Client: A lone histidine sits in a loop at this site, beside a helical threonine. The target is a flavoprotein domain-containing protein from Micromonosporaceae: MSHPSNTKNLCVVVCGAGPAPHVATLVSLAQADGWTVRLIATPAGLEMIDTAALEQQSGAPIRAHFQQAGTPRLRSSATADALIVAPATYNTINKLALGVNDTYALNVIAESIGYGTPVSILPFVNSALAARRPFERAVAALRDEGVQIIYGPGQWVAHPRGTGGQHLATFPWRAALAAVTPQ

The starting minibinder is: MSEEEEKKEEKKRELKKFKRDKKDFLKIATDVGSKIAATGGKGFTPEEIANYLAFVAANTKVYAGYLARILSL

Predicted structure:
């Protein structure tokens, strides 16, 4: 018989990259593994997702903005046991590595890293942007802080600009989830 | 506007959104599925095939549930 606090709470941060409309894949995979999923979206990610469908799937509202000043905090704000950023943009990864927390989503990711929460990041970045030295440095810096970044040879590589749906349909949501799942 | 007319307009908006979102999903799923079928999976790793199957299953389930909700408006 499970204790109520034995549920695994997963936070998924959706950024504004091509796979964002299909994040239901990750939610389904996580739920099948026993995770309770809450979604956060960057402003760009929010523009790309079907919030009504995802809220019905996850059973929780999607957050994209800081709570207004003077508004009471929701009592049931549970600390996540793991956090996944998928898809992650060049912009989100670089800002996070530089300590720029100018959105609610970035602040939540940064706090989770600082708290020692298991974090995985699954980039969707075209090859031209991935070749920039700031991106290389950002990935290295985040890995040094213990963040699992699903990127590189033998994992998931950058895609050519404008390539079609194969990269979208085969986006490795499973690998991002595996990276935060205890053995 | 009557309460009934408001519900009808909301339903129209949600159906239009659903049709748009389903069209994009269906196109991607069909194009990639046709390529897998035509090539016998050549050019795809086993992991990519598994990811594709998860993509199809999850999004089909979500859209079916969402459609049922829209129809209940």
């Amino acid at each position: 018989m499970s204790h109520p606090s034995n549920t695994k709470n997963l936070c998924v941060v959706v950024c504004g990259a091509g796979p964002a409309p299909h994040v239901a894949t990750l939610v389904s995979l996580a739920q099948a593994d026993g995770w309770t999923v809450r979604l956060i979206a960057t402003p760009a990610g929010l523009e790309m997702i079907d919030t009504a469908a995802l809220e019905q799937q996850s059973g929780a509202p999607i957050r994209a903005h800081f709570q207004q000043a003077g508004t009471p905090r929701l009592r049931s704000s549970a600390t996540a046991d793991a956090l996944i950023v998928a898809p992650a943009t060049y912009n989100t990864i670089n800002k996070l590595a530089l300590g720029v927390n100018d959105t609610y989503a970035l602040n939540v990711i940064a706090e989770s890293i600082g708290y020692g929460t298991p974090v995985s990041i699954l980039p969707f970045v075209n090859s031209a942007l991935a070749a920039r030295r700031p991106f290389e440095r950002a990935v290295a810096a985040l890995r040094d802080e213990g963040v699992q970044i699903i990127y590189g040879p033998g994992q998931w590589v950058a895609h050519p600009r404008g390539t079609g749906g194969q990269h979208l349909a085969t986006f490795p949501w499973r690998a991002a989830l595996a990276a935060v799942t205890p053995q | 506007m009557s309460e009934e007319e408001e519900k009808k307009e909301e339903k129209k908006r949600e159906l239009k959104k659903f049709k748009r979102d389903k069209k994009d999903f269906l196109k991607i799923a069909t194009d990639v599925g046709s390529k897998i079928a035509a090539t016998g999976g050549k050019g795809f790793t086993p992991e990519e095939i598994a990811n594709y199957l998860a993509f199809v299953a999850a999004n089909t389930k979500v859209y079916a549930g969402y459609l049922a909700r829209i129809l209940s408006l």

How do they meet?

Consultant: Every structure and outcome here is computed, with no measured affinity behind it. The binder's second helix runs past that histidine, His22, and along the target's Thr25, Ala53 and Gln56. Its first helix and connecting loop cover the target's stretch from Gln166 to Thr170. Mutations are all in the binder, and each mutant is compared with the parent sequence, meaning the best design so far.

Client: What happens with Ile28Ser/Phe44Ser/Ala54Gln?

Consultant: It ranks far worse. In the parent, first-helix Ile28 rests on the target's Leu168 and Ala169, loop residue Phe44 covers its Gln166 and Thr170, and second-helix Ala54 only grazes the surface. The mutant cannot be placed reliably. Serines probably give up nonpolar packing, though no mutation is isolated.

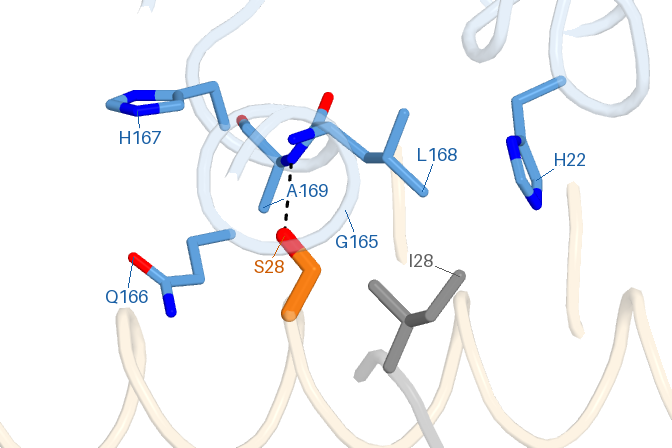
Ile28Ser near target Leu168 and Ala169, with the old side chain gray, the new one orange and target residues blue. Here and below, any dashes link polar atoms that lie close in one sampled model; the text counts only contacts that most of the models share.

Client: And Glu48Gln/Gly65Ile?

Consultant: Predicted binding is stronger, and this becomes the parent sequence. In the second helix, Gln48 touches target Thr170 as the glutamate does, while Ile65 lies against target Gln56, which glycine hardly reaches. That added surface may help, though the mutations share the credit. Binder Ala50 and Asn51 also gain target Arg174, and binder Ala54 gains target Leu29. Asn51 loses its hydrogen bond to the Thr170 backbone, and binder Tyr66 leaves target Ala52.

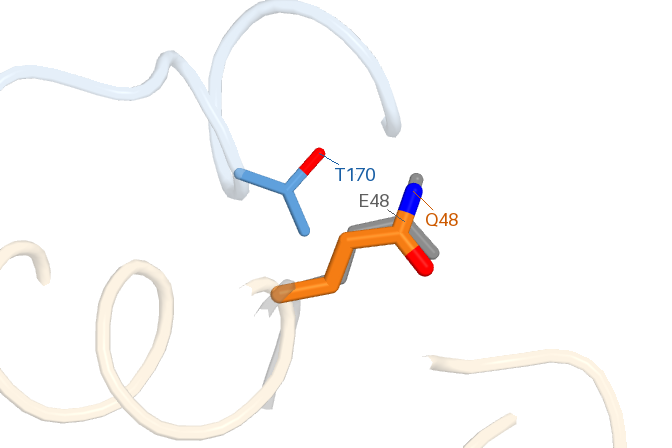
Glu48Gln beside target Thr170.

Client: What does Asn59Met do?

Consultant: It is predicted to weaken binding greatly. Asn59, in the second helix, touches target His22 and hydrogen-bonds to target Thr25. With methionine, no dependable complex emerges. Losing the amide's hydrogen bond may be more than this particular parent can afford.

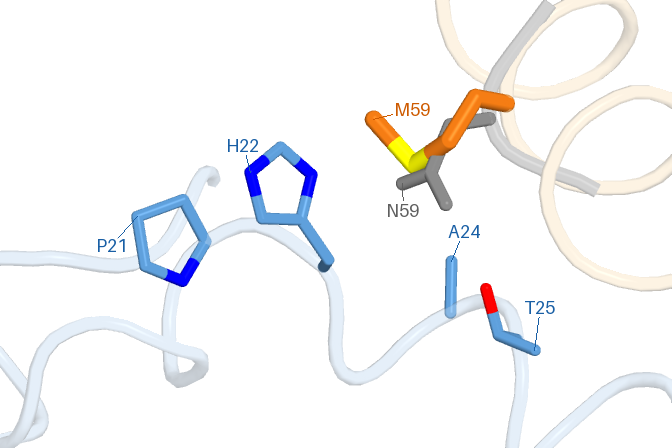
Asn59Met with target His22 and Thr25.

Client: How about Asn59Thr?

Consultant: That ranks far worse. Thr59 makes no lasting contact, and binder Tyr66 loses its packing against target Asp50. Threonine is polar, but its short, branched side chain may not reach the asparagine's partners.

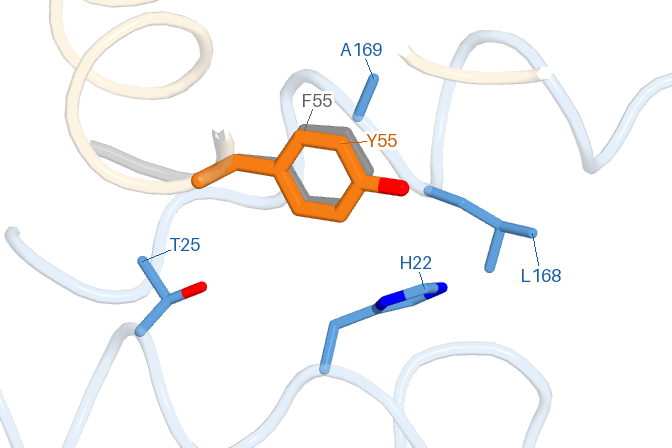
Asn59Thr with target His22 and Thr25.

Client: And Phe44Leu/Phe55Tyr/Ile65Gln?

Consultant: Predicted binding is much weaker, with no trustworthy placement. The parent's Phe55, midway along the second helix, sits against target His22 and Ala169, where an added hydroxyl may fit poorly. Leu44 also offers less surface to target Gln166 and Thr170, and Gln65 makes the contact with target Gln56 more polar. Any of these could contribute.

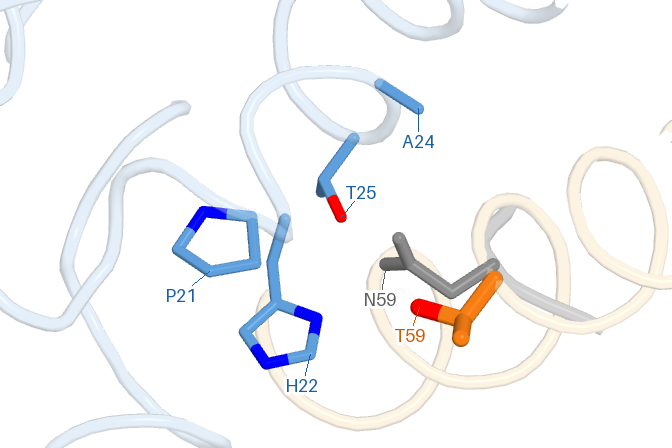
Phe55Tyr with target His22 and Ala169.

Client: What about Ile28Ala/Tyr52Leu/Ala58Phe?

Consultant: This mutant ranks far worse, and its position is uncertain. Binder Ile28 and second-helix Tyr52 both cover target Ala169 in the parent, and both shrink. Binder Ala58 lies against target Thr25, where a phenyl ring may be too bulky.

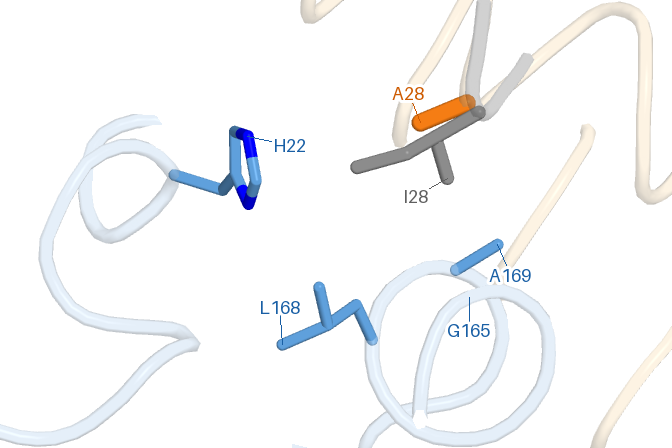
Ile28Ala overlaid on the parent's pose, near target Gly165, Leu168 and Ala169.

Client: How does Asn51Val/Tyr52Ile/Ala58Ser fare?

Consultant: It is predicted to weaken binding sharply, leaving no convincing complex. The parent's Asn51 fits against target Thr170, Phe171, Pro172 and Arg174. Valine removes its amide, isoleucine removes the ring over target Ala169, and serine adds polarity beside target Thr25. The two branched replacements may also suit the helix poorly.

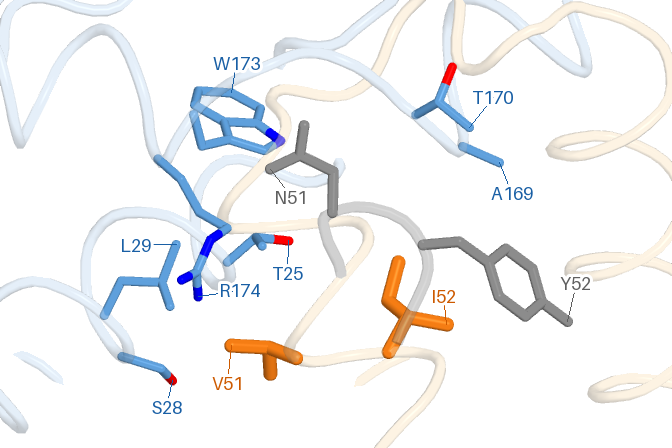
Asn51Val/Tyr52Ile overlaid on the parent's pose, near target Ala169, Thr170 and Arg174.

Client: And Phe55Ile?

Consultant: Predicted binding is far weaker. This mutation alone is enough to lose a reliable pose. Isoleucine is still hydrophobic, so the surface formed by target His22 and Ala169 seems to need the reach or flat face of the ring.

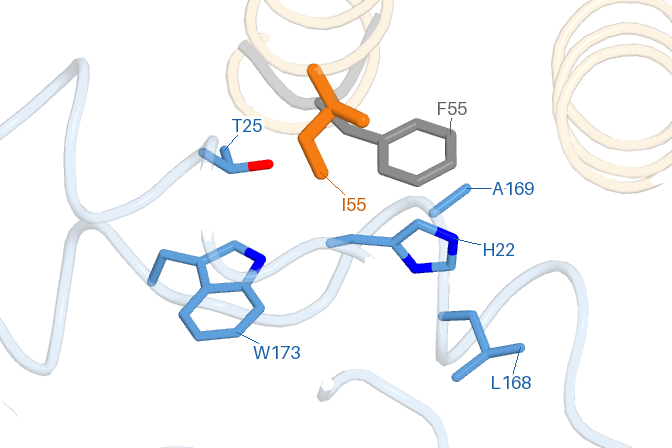
Phe55Ile overlaid on the parent's pose, with target His22 and Ala169.

Client: What comes of Asn59Met/Val62Phe?

Consultant: It ranks far worse, with no settled arrangement. The hydrogen-bonding partner of target Thr25 is removed, and second-helix Val62, which touches target Ala24, grows into a ring. Since Asn59Met alone does similar harm in this parent, the result says little about Phe62.

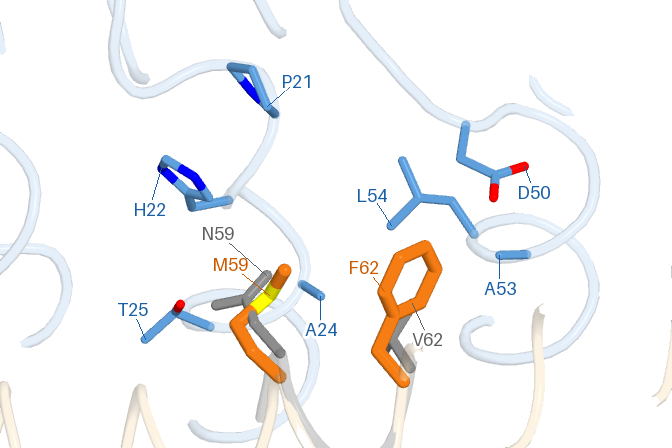
Asn59Met/Val62Phe overlaid on the parent's pose, with target His22, Ala24, Thr25 and Ala53.

Client: And Lys17Val/Asn51Ile?

Consultant: The pair is predicted to weaken binding severely, and the complex is unresolved. In the parent, first-helix Lys17 hydrogen-bonds to the backbone of target Ile49, which a valine side chain cannot do. Ile51 puts a branched hydrocarbon where the amide meets target Thr170 and Pro172. Either could be responsible.

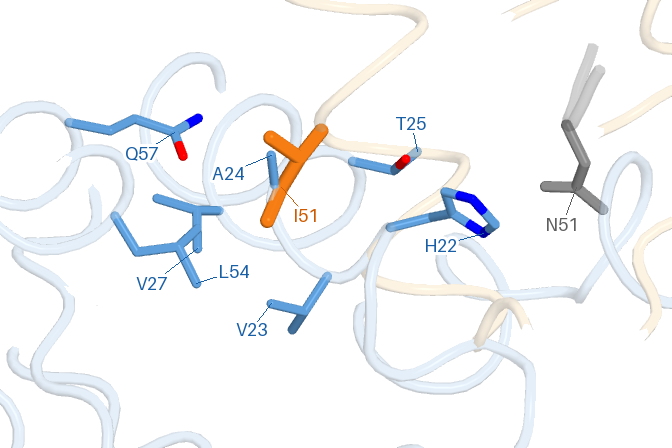
Asn51Ile overlaid on the parent's pose, with target His22, Ala24 and Thr25 drawn.

Client: What about Ile28Gly/Phe44Pro?

Consultant: It ranks far worse and has no credible pose. Glycine removes the side chain covering target Gly165, Leu168 and Ala169, and proline removes the ring over target Gln166 and Thr170. Both could also disturb the binder's backbone.

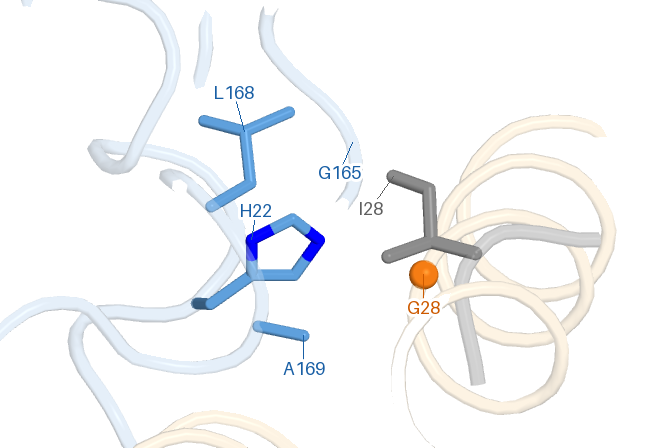
Ile28Gly overlaid on the parent's pose, near target Gly165, Leu168 and Ala169.

Client: How does Phe44Ala/Gln48Lys/Ala50Leu compare?

Consultant: Predicted binding is weaker. Lys48 keeps the contact with target Thr170, and Leu50 the one with target Arg174, whose backbone gains a hydrogen bond from binder Asn51. But Ala44 has no steady partner, binder Ile28 loses target Gly165, and binder Val32 loses target Gln166. The missing ring plausibly loosens this end of the interface.

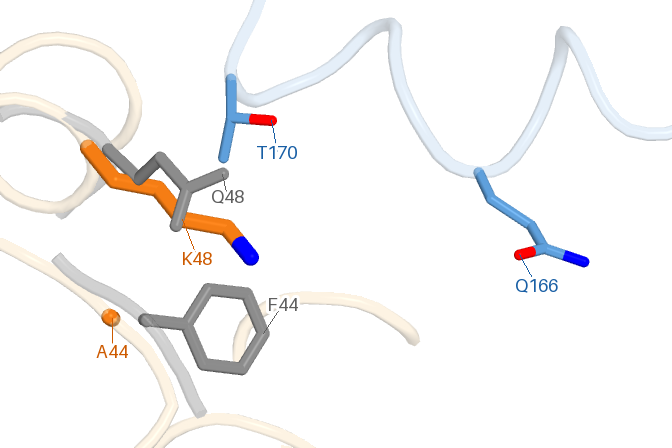
Phe44Ala/Gln48Lys with target Gln166 and Thr170.

Client: And Asn51Leu/Asn59Tyr/Val62Trp?

Consultant: That ranks far worse, without a reliable placement. The second helix loses its amides beside target Thr170 and Thr25, and gains large rings at positions facing target His22 and Ala24. Crowding and lost hydrogen bonding are both possible causes.

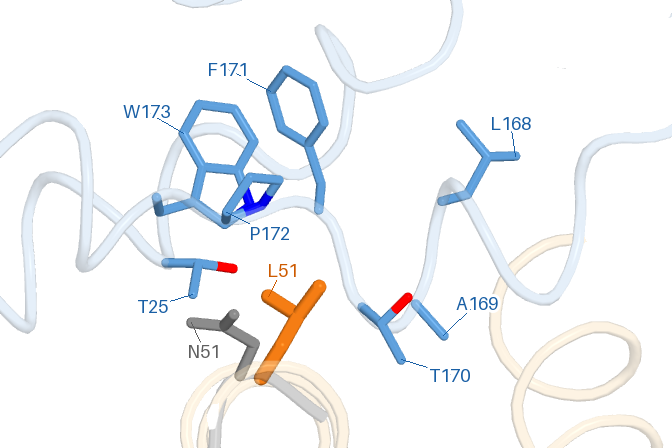
Asn51Leu overlaid on the parent's pose, with target Thr170, Phe171 and Pro172.

Client: What does Lys35Gln/Phe55Asp/Asn59Tyr do?

Consultant: Predicted binding is much weaker, and the new contacts are uncertain. The mutations replace first-helix Lys35 and second-helix Asn59, which hydrogen-bond to target Gln166 and Thr25 respectively. Asp55 puts a small, charged group in place of the ring on target His22. Given Phe55Ile, that alone might suffice.

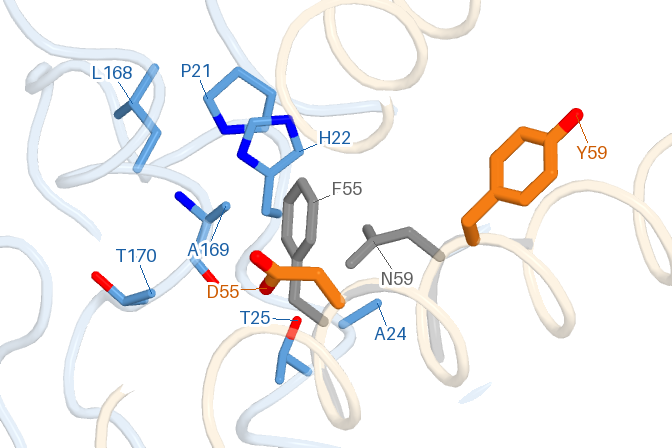
Phe55Asp/Asn59Tyr overlaid on the parent's pose, with target His22, Thr25 and Ala169.

Client: How about Ile28Trp?

Consultant: It ranks far worse, with no dependable pose. Tryptophan is probably too large for the space isoleucine fills against target Gly165, Leu168 and Ala169. Smaller residues here also fare badly, though always alongside other mutations.

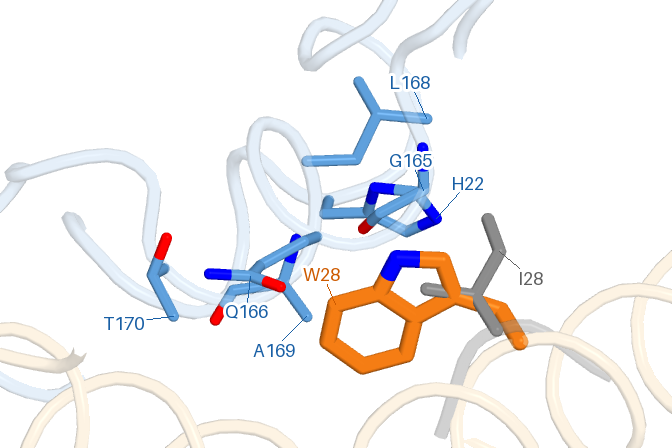
Ile28Trp overlaid on the parent's pose, near target Gly165, Leu168 and Ala169.

Client: And Phe18Tyr/Asn59Met/Tyr66Arg?

Consultant: This is predicted to strengthen binding greatly, and all three mutations enter the parent sequence. Second-helix Arg66 keeps the tyrosine's packing against target Asp50 and adds a salt bridge to it. Met59 still touches target His22, without the hydrogen bond to Thr25. Position 18, in the first helix, has no steady contact either way. Binder Asn51 gains hydrogen bonds to the backbone of target Trp173 and Arg174, while binder Val62 slips off target Ala24. The salt bridge is a plausible driver, but it is not isolated. Methionine's earlier cost evidently depends on the surrounding sequence.

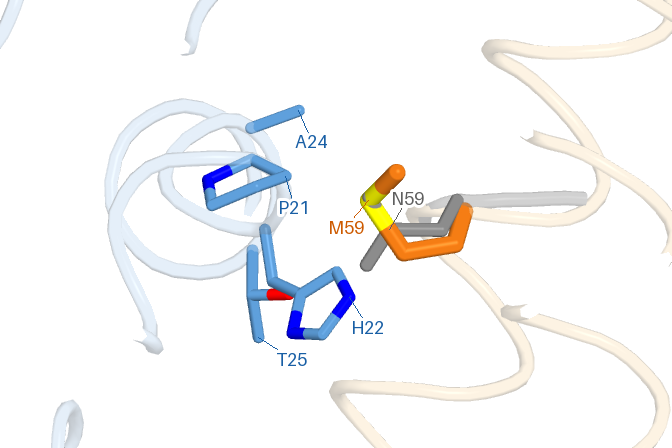
Asn59Met with target Pro21, His22, Ala24 and Thr25.

Client: What happens with Val62Phe?

Consultant: It ranks better and is carried forward. Where valine only brushes the surface, phenylalanine settles against target Ala24, Ala53 and Leu54, apparently filling a nonpolar hollow. Binder Arg66 gains target Ala53. Binder Asn51 regains its hydrogen bond to the backbone of target Thr170, losing the one to Trp173 and its contact with Phe171. The improvement comes despite binder Ala50 leaving target Arg174 and binder Glu14 approaching the like-charged target Asp50.

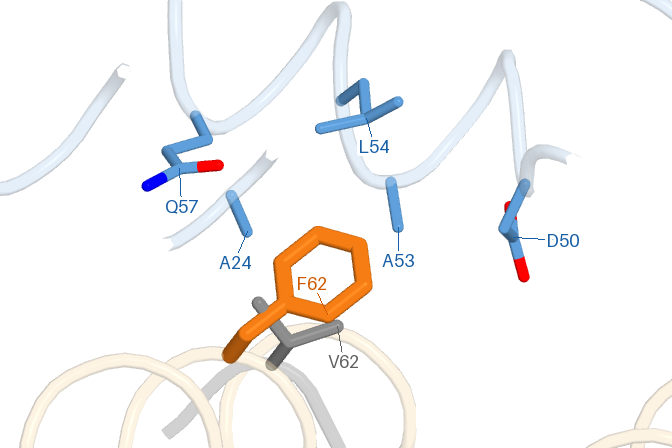
Val62Phe with target Ala24, Ala53 and Leu54.

Client: Which design is best overall?

Consultant: The one carrying Phe18Tyr/Glu48Gln/Asn59Met/Val62Phe/Gly65Ile/Tyr66Arg, which ranks far better than the start and has a confidently predicted interface: MSEEEEKKEEKKRELKKYKRDKKDFLKIATDVGSKIAATGGKGFTPEQIANYLAFVAAMTKFYAIRLARILSL

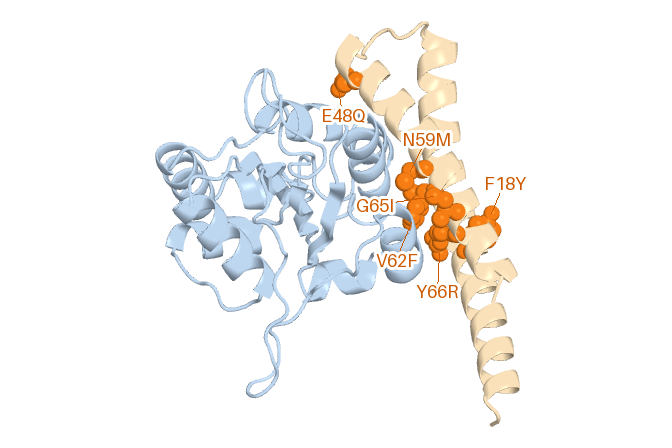
The final complex, target pale blue and binder pale orange, with side chains that differ from the start as orange spheres.

Client: So what does this target want from a binder?

Consultant: The predictions favor well-fitted nonpolar side chains. Single mutations support Phe55 against target His22 and Ala169, medium-sized Ile28 against target Gly165 and Ala169, and Phe62 against target Ala24, Ala53 and Leu54. Combined mutations point, less firmly, to a ring at 44 over target Gln166 and Thr170, asparagine at 51 to bond with the target's backbone, isoleucine at 65 on target Gln56, and arginine at 66 opposite target Asp50.

They disfavor removing the ring at 55, putting tryptophan at 28, and probably shrinking 28 or 44 or making 51 hydrophobic. Position 59 depends on context: asparagine beats methionine and threonine as single changes, and methionine appears in a better design only alongside Tyr18 and Arg66.